Interviewer: The binder covers a surface of helices, strands and loops on its target, a GIY-YIG domain-containing protein. The binder is an antibody Fv, numbered sequentially along each chain.

The target sequence is MAYVYIVECRDKTLYTGWTTDIERRVNQHNKGEGAKYTRARRPVVLKYFEEFDTNREAMKRECEIKKLSRQDKIKLFDYN

The starting design is VH: QVQLQESGPGLVKPSQTLSLTCSFSGFSLDQKLIGVGWIRQPSGKGLEWLAYIDNMGEEAYNPSLKSRLTISKDTSKNQVSLKITSVTAADTAVYFCARLKGGQILYWGQGTLVTVSS VL: DIQMTQSTSSLSASVGDRVTITCRASQRIVDNLAWYQQKPGKAVKLLIYYANFLASGVPSRFSGSGSGTDYTLTISSLQQEDFATYFCQQYYSLIGTFGQGTKLEIK

Predicted complex (target, then binder):
Amino acid sequence: MAYVYIVECRDKTLYTGWTTDIERRVNQHNKGEGAKYTRARRPVVLKYFEEFDTNREAMKRECEIKKLSRQDKIKLFDYN
Amino acid sequence: QVQLQESGPGLVKPSQTLSLTCSFSGFSLDQKLIGVGWIRQPSGKGLEWLAYIDNMGEEAYNPSLKSRLTISKDTSKNQVSLKITSVTAADTAVYFCARLKGGQILYWGQGTLVTVSS
Amino acid sequence: DIQMTQSTSSLSASVGDRVTITCRASQRIVDNLAWYQQKPGKAVKLLIYYANFLASGVPSRFSGSGSGTDYTLTISSLQQEDFATYFCQQYYSLIGTFGQGTKLEIK
């Protein structure tokens, strides 16, 4: 299983990535072992994810989400 | 359907420990993005955040009350508990539990009144 | 700590009125603000999140606006069921804080 995800950084900016293990990846970000962007903006909080059968599908969706505005990313959040 | 229900002692004497349990259904605390928090409201007063715990076991506490608060979870029972030590009359309030998703509260319990009195 | 101030503790209004309730944060909170409705003996209900997004099932007469430190909740045409207490809450910090509440009463 693969996932696309959005984390909110300490400065409340949004970072989009993909992973095969969300919990491990969020922990990596918070240890400073993740992306350059999030390292400077810790802690990060998971806000959203989608699950896919393949890495390729998750990577494609990541590219799509990265093009969205902040408001359109927030529209993806499902609090139900 | 998400539901939360608080249970507590109703009446507690000063200096004792207040123990509260939140029992919930319609979600599991091992699900991604999920957390449970506690909020209280003294009669005719505003809301005060107390503590929360998330699916990864991360805990957070109101800094002004941190030394007196303990939050814990039992994921298999769908329960979250809060303990408040050394209670005084200032701890008399309606206590709510709430489900967070992505850090946002959407669902609240109906609340349970706890009175601290001699 | 981030303090949330609702300068008006109560408002009197009639059915059909347009009502505006304000909330001020002690620092910028980057739209990490929610509005809640509380009626006596009832569970608290989320109305607005991220300053201006309407929660599912909330009537469209409710709206949120503002940015930075100043935020508002607006009810465009007040209904009988809207008489309640309204709280703002910041969730910019991990442990969020609430405004003191604004009680909306029937005139």

What kind of evidence do we have?

Designer: Every structure and binding effect here is computed, and none is measured. Each mutant is compared with the working design, meaning the best one so far.

Interviewer: What happens on changing light Tyr50 to Phe?

Designer: The tyrosine hydrogen-bonds to target Glu8 and Lys47 and rests against Ile74 and Phe77. Predicted binding is far weaker, and no reliable pose emerges. Phe lacks only the hydroxyl, so those hydrogen bonds probably matter greatly.

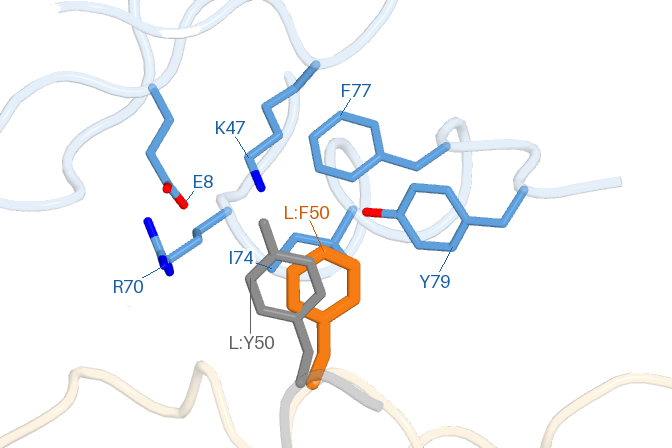
Light Tyr50 to Phe is overlaid on the earlier pose near target Glu8 and Lys47, with the old side chain gray, the new orange and target residues blue. Here and below, any dashes link polar atoms that lie close in one sampled model; the text goes by what most predictions agree on, which may be fewer bonds.

Interviewer: And light Asn32 to Asp with light Asn52 to Ser?

Designer: Light Asn32 lies against target Lys12, while light Asn52 grazes target Gln71. The pair brings a large predicted loss. The binder's placement becomes uncertain, so contacts offer no explanation.

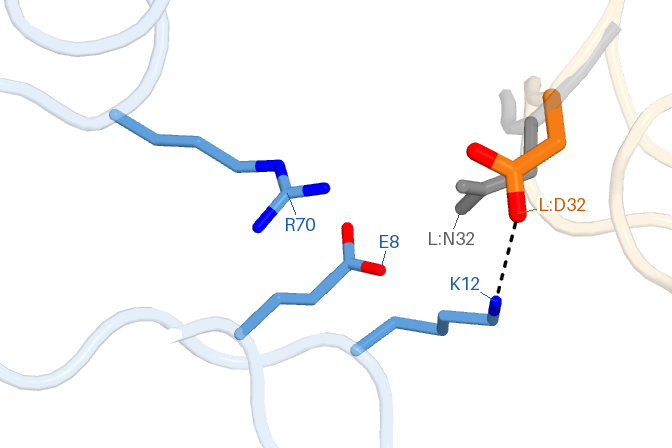
Light Asn32 to Asp is shown with target Glu8, Lys12 and Arg70.

Interviewer: How about heavy Arg99 to Gln plus light Tyr50 to Val?

Designer: The arginine brushes target Tyr79 and Asn80, and the tyrosine bonds to target Glu8 and Lys47. This mutant badly underperforms in silico, with no dependable pose. Losing the hydroxyl could be enough to account for that.

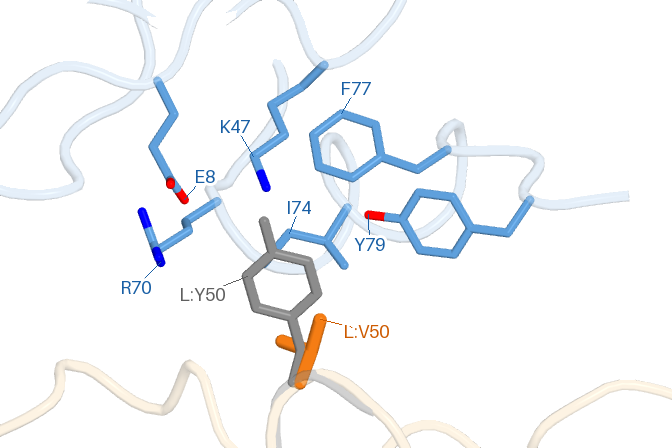
Light Tyr50 to Val is overlaid on the earlier pose near target Glu8, Lys47 and Ile74.

Interviewer: What does light Tyr92 to Lys do?

Designer: This CDR-L3 tyrosine touches target Lys12 and bonds to it through its own backbone. The predicted effect is negative. Both contacts survive, so they don't explain the loss, though placing two positive charges together may.

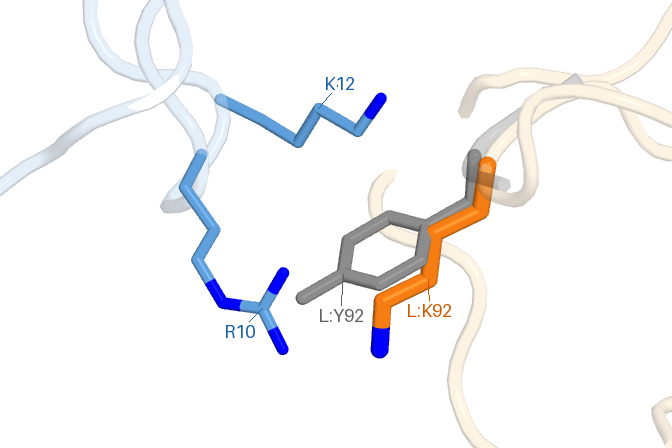
Light Tyr92 to Lys appears beside target Arg10 and Lys12.

Interviewer: Take heavy Gly102 to Ala with light Tyr49 to Met.

Designer: The glycine's backbone, in CDR-H3, bonds to target Lys47, and the framework tyrosine leans on target Tyr79. The changes are predicted to destabilize the complex severely, leaving its geometry unclear. Crowding at the glycine or loss of the ring could be responsible.

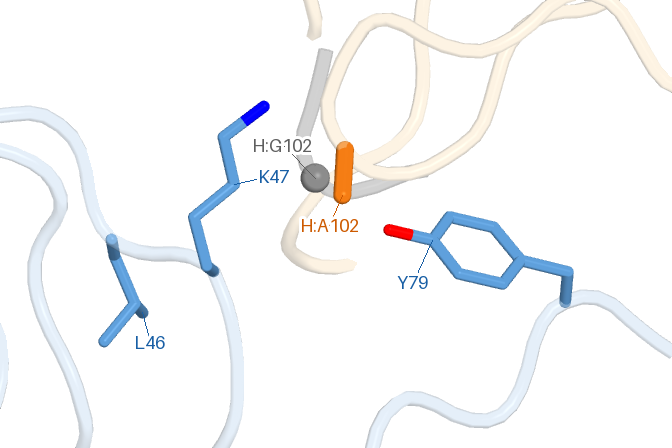
Heavy Gly102 to Ala is shown with target Leu46, Lys47 and Tyr79.

Interviewer: What about heavy Lys32 to Phe with light Tyr50 to Asn?

Designer: The CDR-H1 lysine contacts target Ile22 and Phe49, and the tyrosine bridges target Glu8 and Lys47. The predicted loss is large, with no settled pose. Asn is probably too short to keep those bonds, and the Phe can't be judged separately.

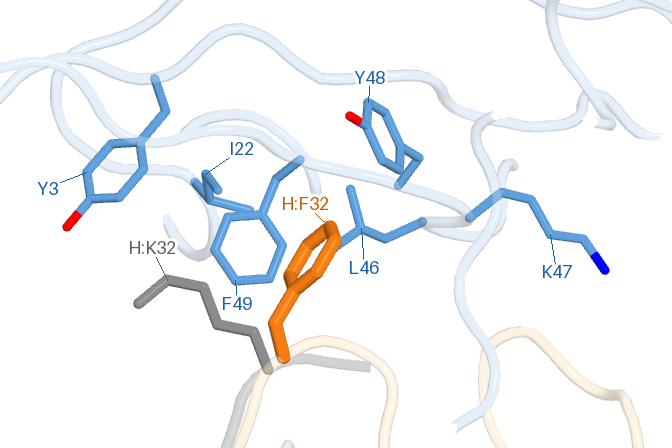
Heavy Lys32 to Phe is overlaid on the earlier pose near target Ile22 and Phe49.

Interviewer: And light Phe53 to Trp?

Designer: This CDR-L2 ring sits on a target helix, against Gln71, Ile74 and Lys75. Predicted binding is much weaker. There is no trustworthy pose to inspect, but the larger ring may fit that surface poorly.

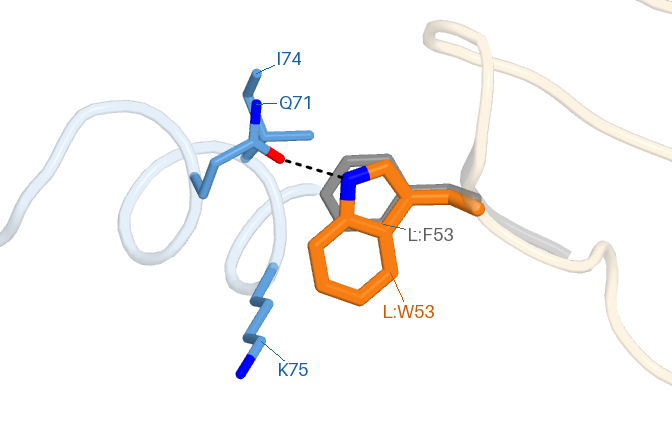
Light Phe53 to Trp appears with target Gln71, Ile74 and Lys75.

Interviewer: What about heavy Gln104 to Ile with light Phe53 to Thr?

Designer: The glutamine meets target Tyr79, and the phenylalanine covers the target helix around Ile74. The predicted effect is strongly negative, and the pose is unreliable. With both larger and smaller replacements faring poorly, the helix may prefer Phe's shape, though the heavy change could contribute.

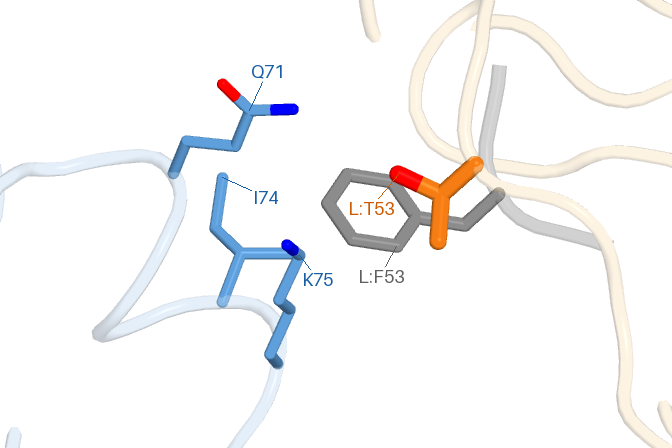
Light Phe53 to Thr is shown with target Gln71, Ile74 and Lys75.

Interviewer: And light Val30 to Ile with light Asn32 to Asp?

Designer: Both original CDR-L1 residues touch target Lys12. Predicted binding is far weaker, without a clear pose. Asp features in two such mutants, which casts suspicion on it without isolating it.

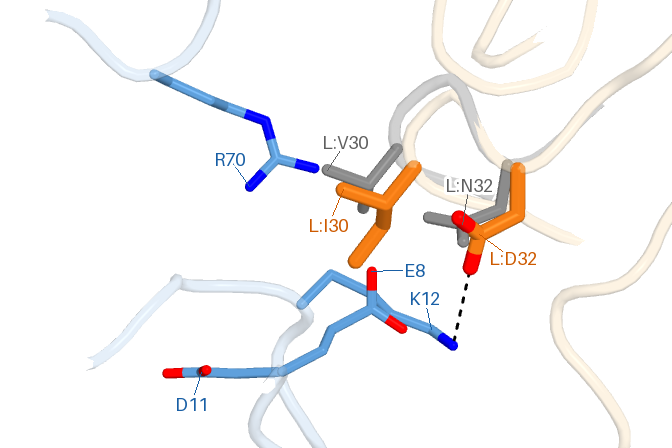
Light Val30 to Ile and Asn32 to Asp appear near target Glu8, Asp11 and Lys12.

Interviewer: Suppose light Tyr50 and light Tyr91 both go to Trp.

Designer: The first bonds to target Glu8 and Lys47, and the second only skims target Lys12. The mutant underperforms greatly in silico and can't be placed with confidence. Trp presumably cannot stand in for the hydroxyl of light Tyr50.

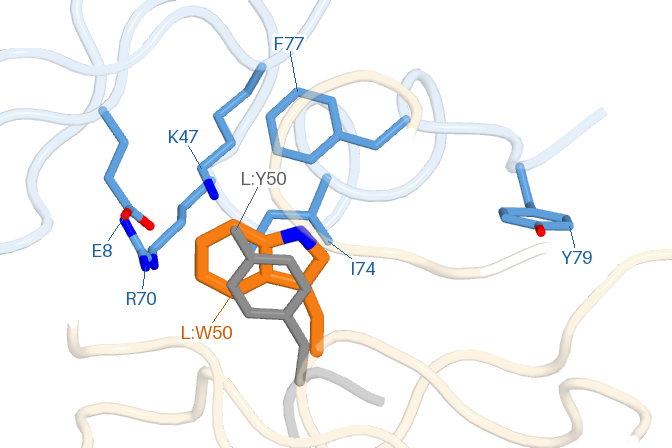
Light Tyr50 to Trp is shown with target Glu8, Lys47 and Phe77.

Interviewer: What of heavy Gly102 to Arg?

Designer: Glycine's backbone bonds to target Lys47. Replacing it causes a large predicted loss and leaves no credible pose. Together with the Ala mutant, this suggests the loop needs glycine's small size or backbone freedom.

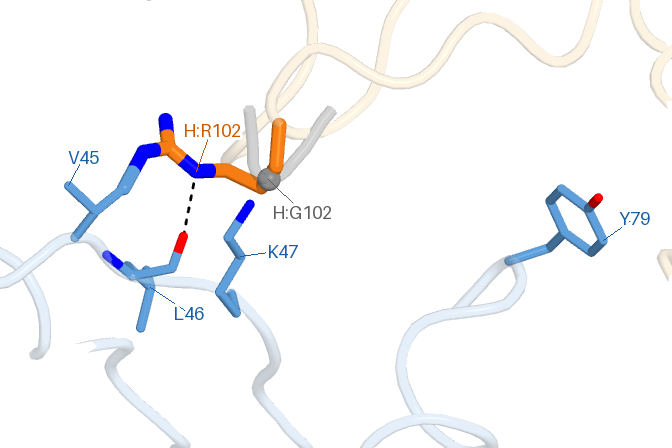
Heavy Gly102 to Arg appears near target Val45, Leu46 and Lys47.

Interviewer: And heavy Arg99 to Leu with heavy Gly103 to Lys?

Designer: The arginine just reaches target Tyr79 and Asn80, and the glycine has no lasting contact. The pair is predicted to destabilize the complex greatly. The pose is unresolved, so a distorted CDR-H3 is only a guess.

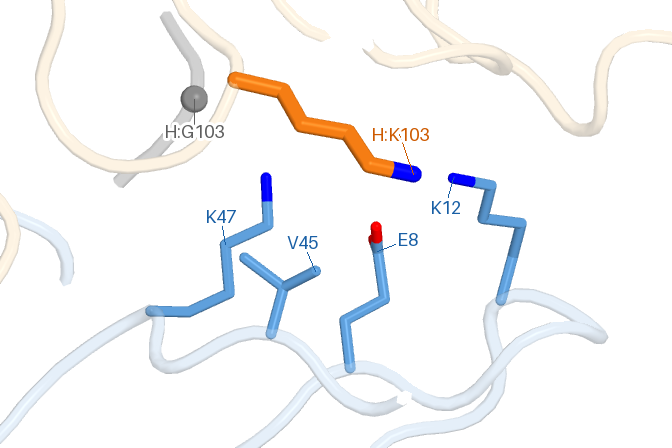
Heavy Gly103 to Lys is overlaid on the earlier pose near target Glu8, Lys12 and Lys47.

Interviewer: How does light Asn32 to Tyr fare with light Asn52 to Ser?

Designer: The former touches target Lys12, the latter faintly Gln71. Predicted binding is much weaker, with uncertain geometry. Every mutant replacing light Asn32 suffers, though each carries a second change.

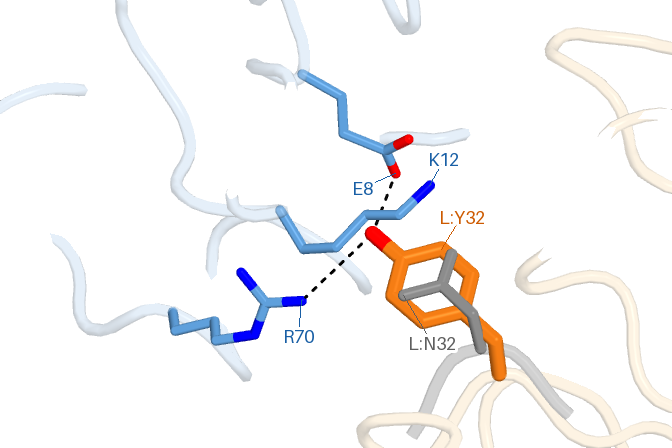
Light Asn32 to Tyr is shown with target Glu8, Lys12 and Arg70.

Interviewer: What about heavy Asn55 to Trp?

Designer: This CDR-H2 asparagine has no consistent contact with the target. In silico, the mutant far outperforms the working design, which until now is still the starting one, and replaces it. Trp lies against target Glu23 and Leu46, probably burying surface that Asn leaves open. Elsewhere, heavy Leu33 reaches target Tyr48, heavy Met56 meets target Val26, and light Ser56 bonds to target Asn80.

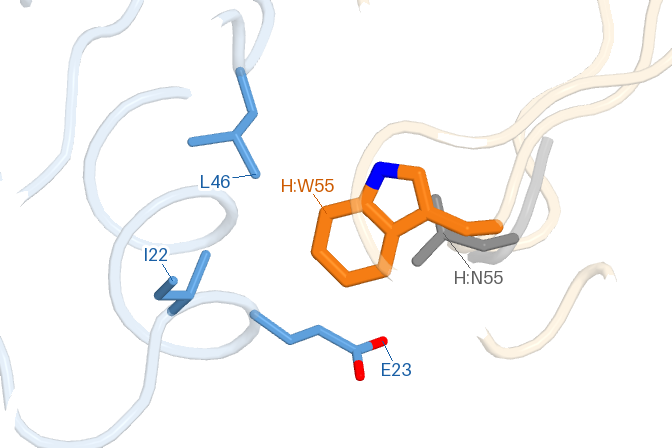
Heavy Asn55 to Trp appears with target Ile22, Glu23 and Leu46.

Interviewer: And heavy Leu106 to Val with light Ala55 to Phe?

Designer: The leucine touches target Tyr79 and Asn80, while the alanine makes no stable contact. There is a predicted gain, and both changes are kept. Val and Phe both meet target Tyr79. Heavy Arg99 and Lys101 gain bonds to the target backbone at Tyr79 and Asn80 respectively, and heavy Tyr107 bonds to target Asn80 as light Ser56 lets go. A snugger fit around the target's tail may be the reason, but neither change alone earns the credit.

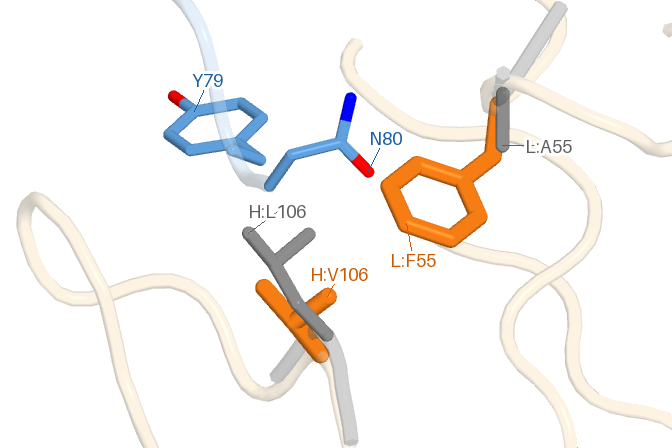
Heavy Leu106 to Val and light Ala55 to Phe are shown with target Tyr79 and Asn80.

Interviewer: Take heavy Lys32 to Ile with light Tyr91 to Glu.

Designer: The lysine rests on target Ile22 and Phe49, and the tyrosine's backbone now bonds to target Lys12. Predicted binding is stronger, so both changes join the working design. Those contacts persist, light Tyr50 adds packing against target Lys47, and light Val30 leaves target Lys12. Ile may suit the hydrophobic patch, and Glu the nearby positive charge, but their effects aren't separable.

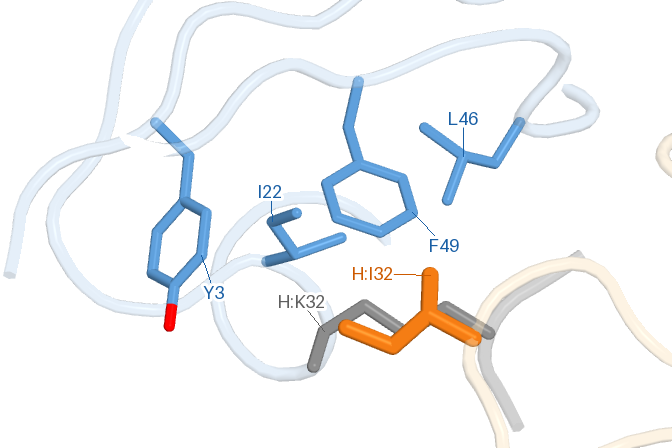
Heavy Lys32 to Ile appears near target Ile22, Leu46 and Phe49.

Interviewer: What happens with heavy Gln104 to Trp and light Tyr50 to Leu?

Designer: The glutamine contacts target Tyr79, and the tyrosine engages target Glu8, Lys47, Ile74 and Phe77. The predicted effect is strongly negative. Trp still touches target Tyr79, but Leu retains only target Ile74, and packing elsewhere on target Tyr48, Lys75 and Asp78 is lost. The tyrosine's missing hydrogen bonds are again a likely cause.

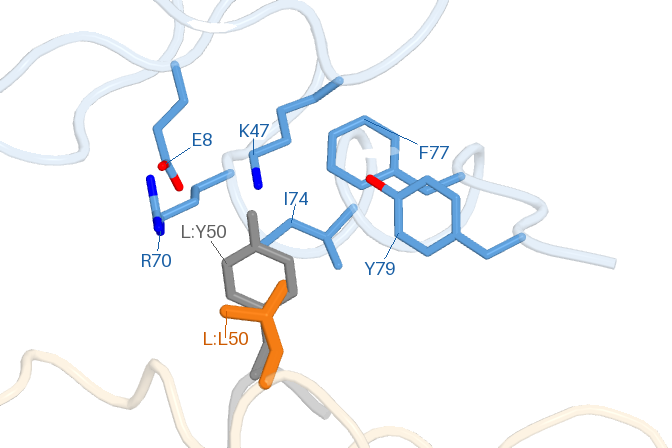
Light Tyr50 to Leu is shown with target Glu8, Lys47, Ile74 and Phe77.

Interviewer: And heavy Leu33 to Val with light Tyr49 to Ala?

Designer: The leucine spans the target strand from Leu46 to Phe49, and the tyrosine flanks target Tyr79. This mutant underperforms in silico. Val reaches only target Leu46 and Phe49, Ala scarcely meets target Tyr79, and some contacts to target Asn80 and Lys47 disappear elsewhere. The shorter side chains probably leave gaps.

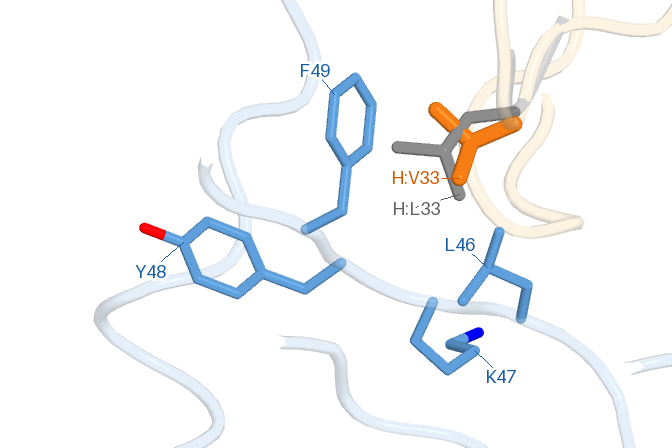
Heavy Leu33 to Val appears beside target Leu46, Lys47, Tyr48 and Phe49.

Interviewer: Which design ranks highest overall?

Designer: The one with heavy Ile32, Trp55 and Val106 and light Phe55 and Glu91. Its predicted binding is far stronger than the starting design's, and its interface is modelled with confidence.

Its sequence is VH: QVQLQESGPGLVKPSQTLSLTCSFSGFSLDQILIGVGWIRQPSGKGLEWLAYIDWMGEEAYNPSLKSRLTISKDTSKNQVSLKITSVTAADTAVYFCARLKGGQIVYWGQGTLVTVSS VL: DIQMTQSTSSLSASVGDRVTITCRASQRIVDNLAWYQQKPGKAVKLLIYYANFLFSGVPSRFSGSGSGTDYTLTISSLQQEDFATYFCQQEYSLIGTFGQGTKLEIK

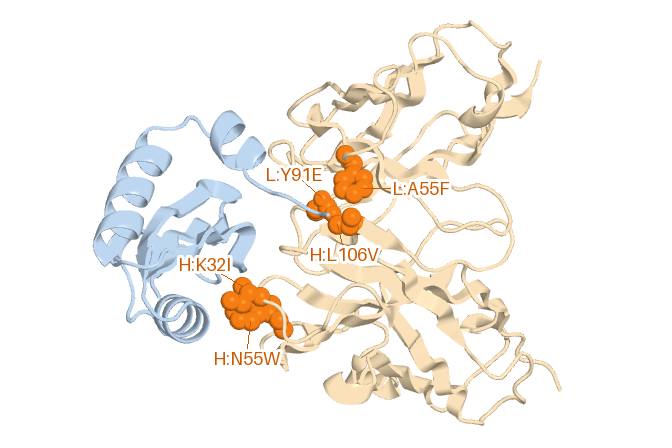
The whole complex shows the target in pale blue and the binder in pale orange, with side chains that differ from the start as orange spheres.

Interviewer: So what does this target want from a binder?

Designer: The predictions favor Tyr at light 50, bonding to target Glu8 and Lys47, Gly at heavy 102, Phe at light 53 against the helix, and a broad Trp at heavy 55 over target Ile22, Glu23 and Leu46. Single changes support each of these.

Paired changes suggest hydrophobic heavy Ile32 and Leu33 along the strand, light Tyr49 and Phe55 with heavy Val106 around target Tyr79, and light Asn32 and Glu91 beside target Lys12. Heavy Arg99, Lys101 and Tyr107 supply hydrogen bonds to the target's tail.

The predictions disfavor removing the light Tyr50 hydroxyl, adding a side chain at heavy 102, resizing light Phe53, putting Lys at light 92, or trimming heavy Leu33 and light Tyr49 together.